# Shaping a nanobody against a bacterial helicase

How does a binder cover a greasy patch of protein while accommodating the charged side chains around it? That is the problem posed by this largely helical site on a helicase from Pseudomonadota. None of these nanobodies has been made or tested, so all structures and binding effects are predictions.

Target sequence: MLKFKFLLWAFAQLLRRKIRRDANAARYVASKNLVCQIRTVSGAGRYFVIKDGTVRSFAGLAATPRFTLTFTSAAKGFEILSAKDAQAAFLRGVGSKDLIISGDFREVLWFQGLTAFLQPPKIVLPYDRTVF

Starting nanobody: QVQLQESGGGLVQAGGSLRLSCAASGTISSGDLMGWYRQAPGKEREFVATIILETATYYADSVKGRFTISRDNAKNTVYLQMNSLKPEDTAVYYCAVMRFGRGFIYYWGQGTQVTVSS

Numbering is sequential along each chain and follows no antibody scheme. Each mutant is made from the current lead, initially the starting nanobody, and compared with it.

## Y58H and Y106F

Does Y58H with Y106F cost us any binding? Yes, predicted binding falls sharply.

In the lead, CDR2's Y58 lies against target V94, I101 and F105, while CDR3's Y106 only grazes target R106 and L109. The mutant has no reliable pose. Smaller, more polar histidine may cover that hydrophobic patch poorly, though either swap could contribute.

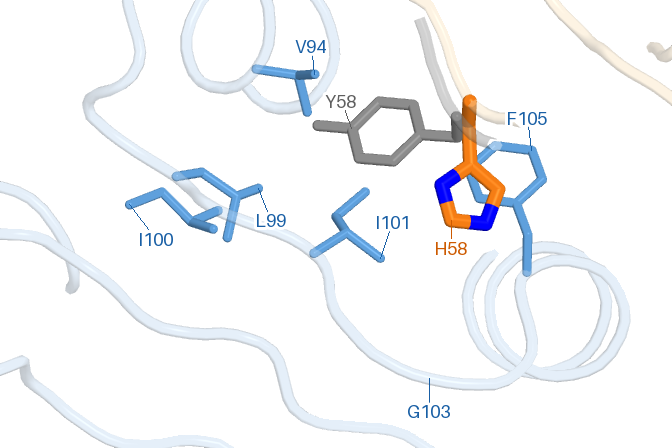
Y58H near target V94, I101 and F105, with the old side chain gray, the new one orange and target residues blue. Only one of the repeated predictions is pictured each time, with dashes for its possible hydrogen bonds; some don't hold up in repeat predictions, and the text doesn't count them.

## Y58H and R102L

Briefly, what do Y58H and R102L do to binding? They are predicted to impair it.

CDR3's R102 forms a salt bridge with target D22 and a hydrogen bond to the backbone of target Q119. A leucine side chain can make neither, and Y58 is again replaced. The mutant cannot be placed with confidence, so the cause remains uncertain.

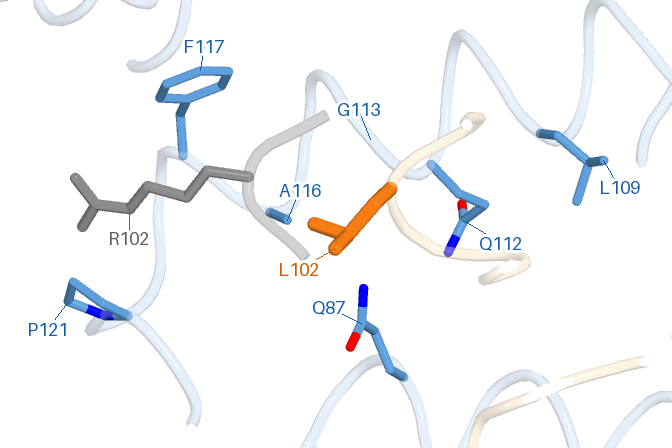
R102L overlaid on the lead's pose, near target A116, F117 and P121.

## I52M and Y58L

Does the I52M and Y58L mutant bind less or more avidly than the current lead? Far less avidly, by prediction.

Both original CDR2 residues touch target V94 and F105. Their replacements are still hydrophobic, yet no convincing pose emerges, suggesting that this patch needs a particular shape as well.

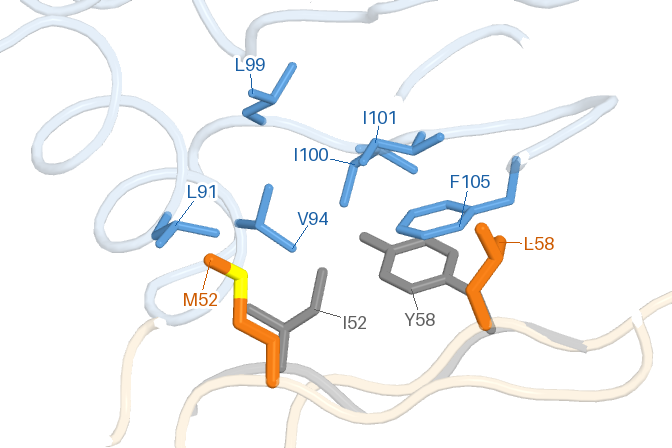
I52M and Y58L overlaid on the lead's pose, near target V94, I101 and F105.

## S29D and L33K

Would S29D with L33K hurt how the nanobody sticks? Yes, it is predicted to hurt badly.

In CDR1, S29 has no steady contact, but L33 rests on target L91 and F105. Lysine would plausibly bury a charge among nonpolar groups, although there is no dependable pose to confirm it.

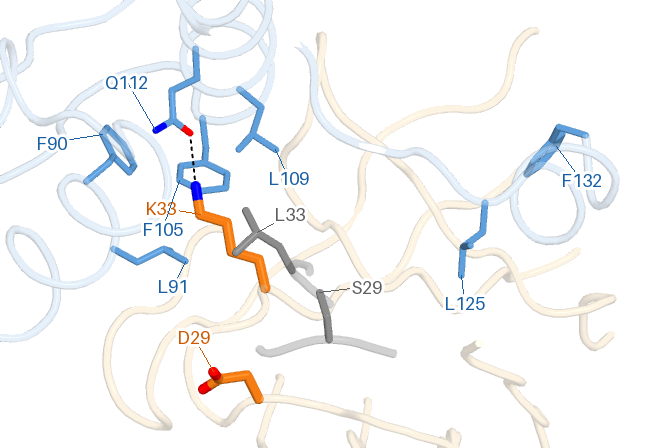
L33K and S29D, with target F90, L91, F105 and L109.

## S30G and D32Y

Do S30G and D32Y improve binding? No, the predicted effect is roughly neutral, and the lead stays.

These CDR1 positions originally offer just a light touch from S30 on target L91. Now G30 makes a backbone hydrogen bond with target D128, and Y32 meets target T130 and F132. Extra contacts at the target's chain end bring no evident benefit.

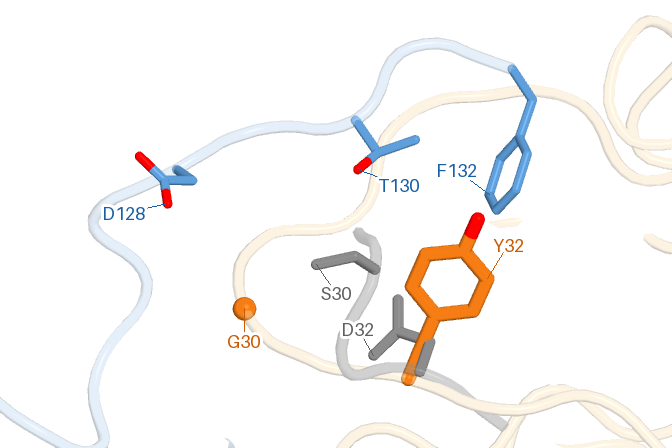
S30G and D32Y near target D128, T130 and F132, with the old binder overlaid on the new pose.

## Y58Q and R102Q

Do Y58Q and R102Q cost us anything? Yes, a large loss of binding is predicted.

No trustworthy pose is found. Glutamine offers neither the ring that covers target V94, I101 and F105 nor the charge that pairs with target D22, and either absence could matter.

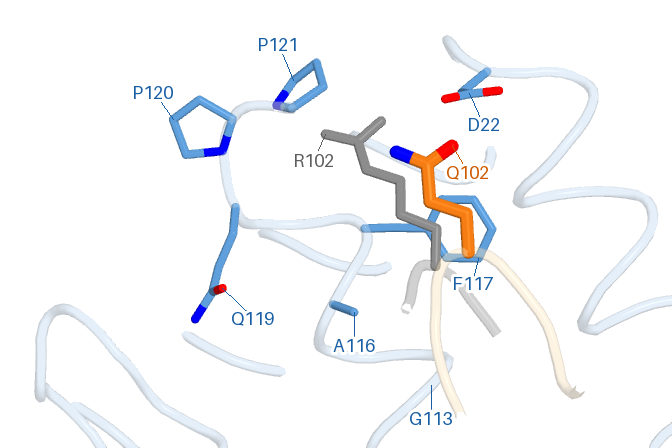
R102Q, with target D22, F117, Q119 and P121.

## S30E and Y106R

In short, how do S30E and Y106R affect binding? They improve it in the prediction, and this mutant becomes the current lead.

Where S30 brushes target L91, E30 touches target A88 and forms a salt bridge with target R92. Binder position 106 exchanges slight contacts with target R106 and L109 for packing against target Y127. The pose shifts, bringing binder F100 onto target F90 and taking binder L33 off target F105. Neither swap can be credited alone.

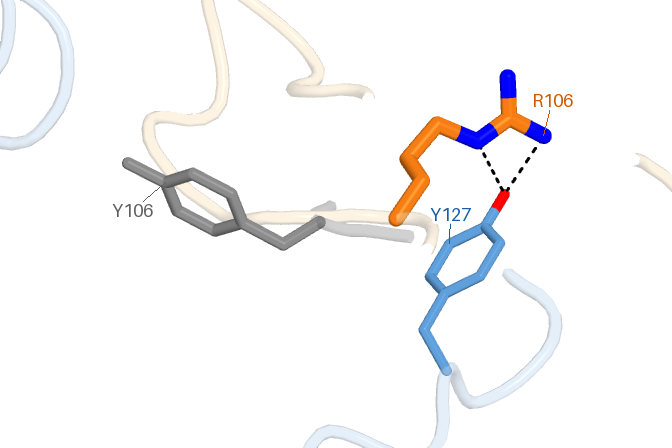
Y106R beside target Y127, with the old binder overlaid on the new pose.

## I52L

Does the I52L mutant bind less or more avidly than the current lead? It is expected to bind far less avidly.

Binder I52 now sits against target L91 and V94, and with leucine there is no reliable pose. The two side chains have the same atoms but branch differently, so the fit probably depends on isoleucine's shape.

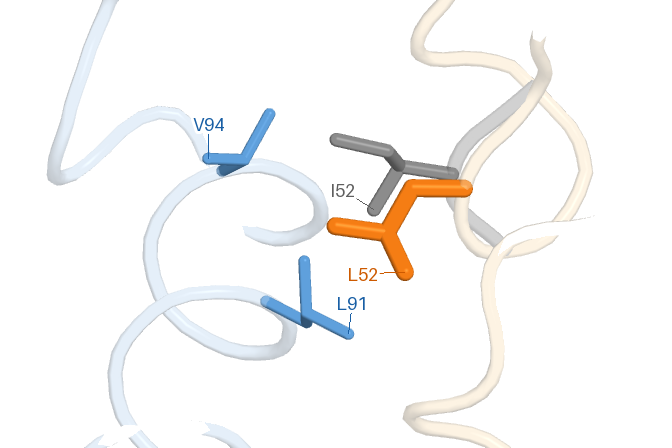
I52L overlaid on the lead's pose, beside target L91 and V94.

## F100Y and R102Q

Would F100Y with R102Q hurt the nanobody's grip? Yes, it is predicted to hurt.

CDR3's F100 contacts target F90, L91, L109 and Q112. Tyrosine trades the two leucines for target A86 and Q87, perhaps because its hydroxyl prefers more polar surroundings. Binder Q102 has no steady partner, where R102 skims target G113 and A116. The shifted pose also loses binder E30's salt bridge.

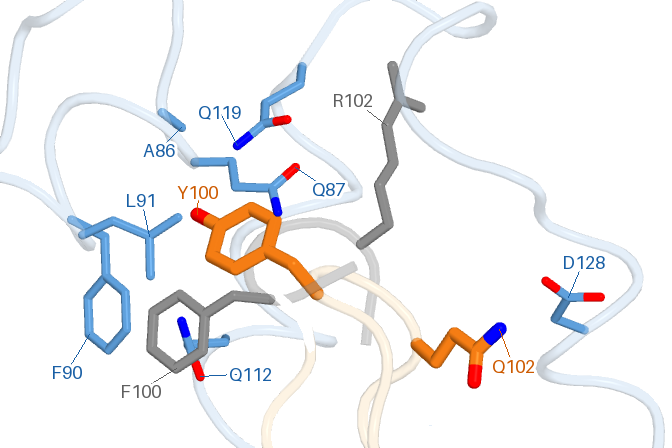
F100Y and R102Q, with target A86, Q87, F90 and Q112.

## L53I and Y58D

Do L53I and Y58D improve binding? No, they make predicted binding much worse.

L53I reshapes a CDR2 side chain resting on target G95, while Y58D puts a negative charge beside target V94, I101 and F105. Burying that charge seems the likelier problem, but the mutant has no credible pose to inspect.

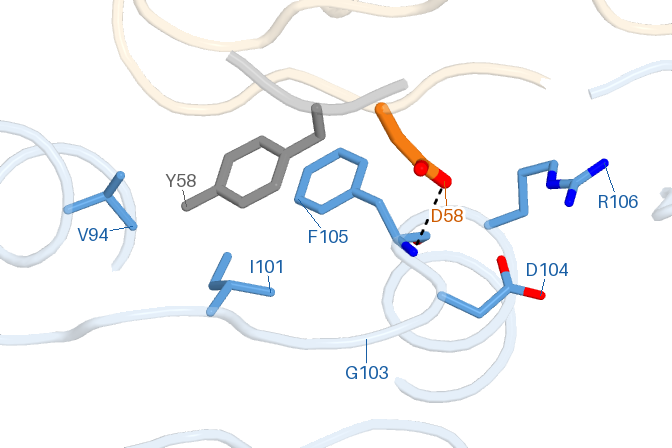
Y58D, with target V94, I101, D104 and F105.

## F100N and R102L

Is there a cost to F100N with R102L? Yes, modelled binding weakens.

Binder N100 hydrogen bonds to target Q87 but gives up the ring's contacts with target F90, L91 and L109. As the pose moves, binder L102 reaches target L109 and binder M98 leaves it. The new contacts apparently do not repay the lost packing.

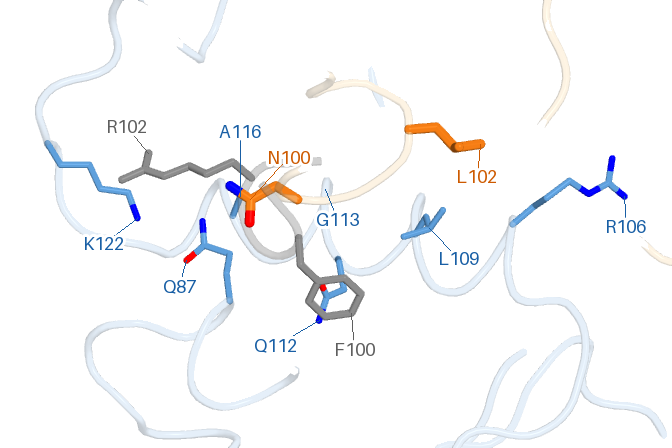
F100N and R102L, with target Q87, L109, G113 and A116.

## L53G

Briefly, what about L53G and binding? It is predicted to improve, making this mutant the current lead.

Binder L53 presses on target G95, whereas glycine hardly reaches it, and the pose shifts. The contacts alone do not explain the gain. Less bulk or a freer backbone may let CDR2 settle more comfortably.

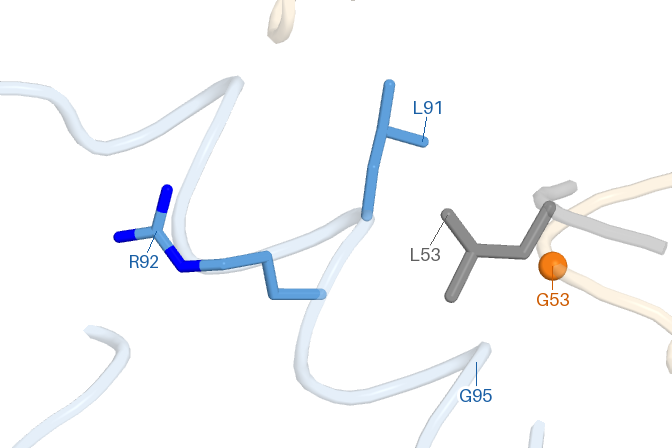
L53G near target L91, R92 and G95.

## I52F and F100I

Does the I52F and F100I mutant bind less or more avidly than the current lead? Much less avidly, as modelled.

Binder I52 fits against target L91, V94 and F105, where phenylalanine may be too bulky. Isoleucine may in turn be too short to span F100's partners, target F90, L91, L109 and Q112. No clear pose emerges to separate these possibilities.

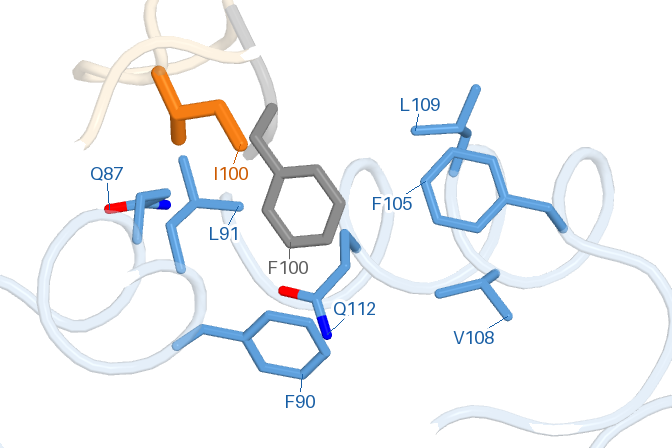
F100I overlaid on the lead's pose, near target F90, L91, L109 and Q112.

## E30S and G101M

Would E30S with G101M hurt how the nanobody sticks? No, it is actually predicted to help, and both swaps enter the current lead.

Restoring binder S30 removes the salt bridge with target R92. In CDR3, G101's backbone hydrogen bond to target G113 gives way to light methionine contacts with target A116 and K122. The benefit may come from the shifted pose, in which binder R102 regains target D22 and framework F47 reaches target L109, but neither swap is tested alone.

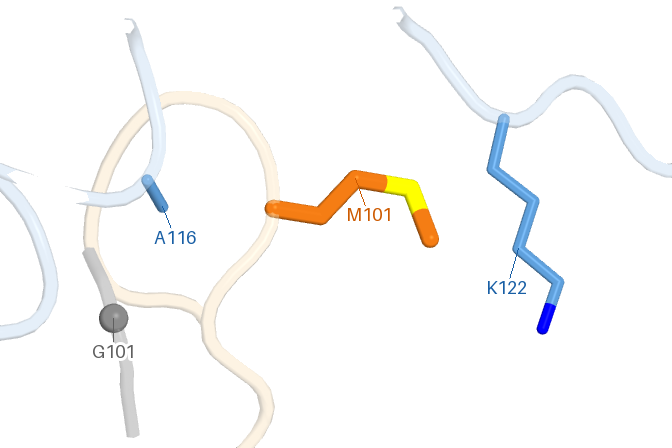
G101M near target A116 and K122, with the old binder overlaid on the new pose.

## D32T and F100M

Do D32T and F100M improve binding? No, predicted binding is far worse, and the lead stays.

Binder position 32 grazes target L91 either way. Compared with F100, M100 gains target F90 and L91 but loses target L109, as do binder F47 and M98 in the altered pose. Uncovering that leucine may explain the loss.

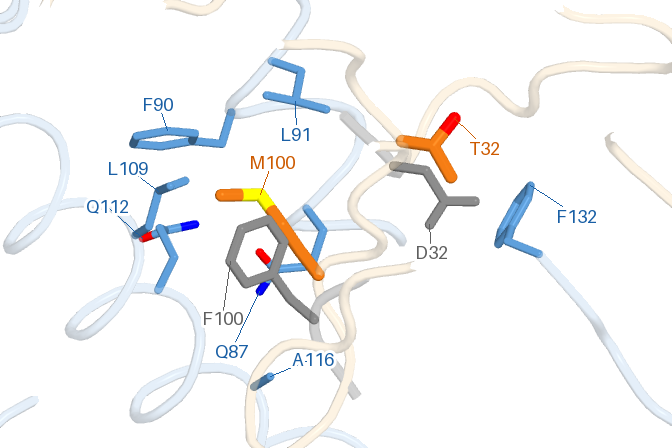
F100M and D32T, with target Q87, F90, L91 and L109.

## The design with L53G, G101M and Y106R

Which design is best overall? The one carrying L53G, G101M and Y106R, with position 30 back at serine. It has a confidently modelled interface and is predicted to bind far better than the start.

Final nanobody: QVQLQESGGGLVQAGGSLRLSCAASGTISSGDLMGWYRQAPGKEREFVATIIGETATYYADSVKGRFTISRDNAKNTVYLQMNSLKPEDTAVYYCAVMRFMRGFIRYWGQGTQVTVSS

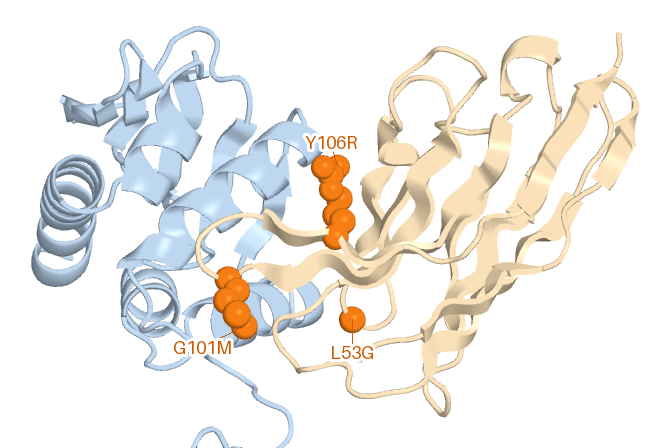
The final complex, with the target pale blue, the binder pale orange and side chains that differ from the start as orange spheres.

What does this target want from a binder? The predictions favor closely fitted hydrophobic side chains over target L91, V94, I101, F105 and L109. Binder L33, F47, T50, I52, Y58, M98, F100 and F104 supply that cover. Isoleucine at 52 has the most direct support, while tyrosine at 58 and phenylalanine at 100 are favored on the evidence of paired swaps. At the edge, binder R102 pairs with target D22, and binder G103 makes a backbone hydrogen bond with target G113.

The predictions also favor glycine at binder position 53 and accommodate M101 and R106, though each of those two arrives with another swap. They argue against putting charged or polar groups at binder positions 33, 58 and 100, and against assuming that one hydrophobic side chain can stand in for another.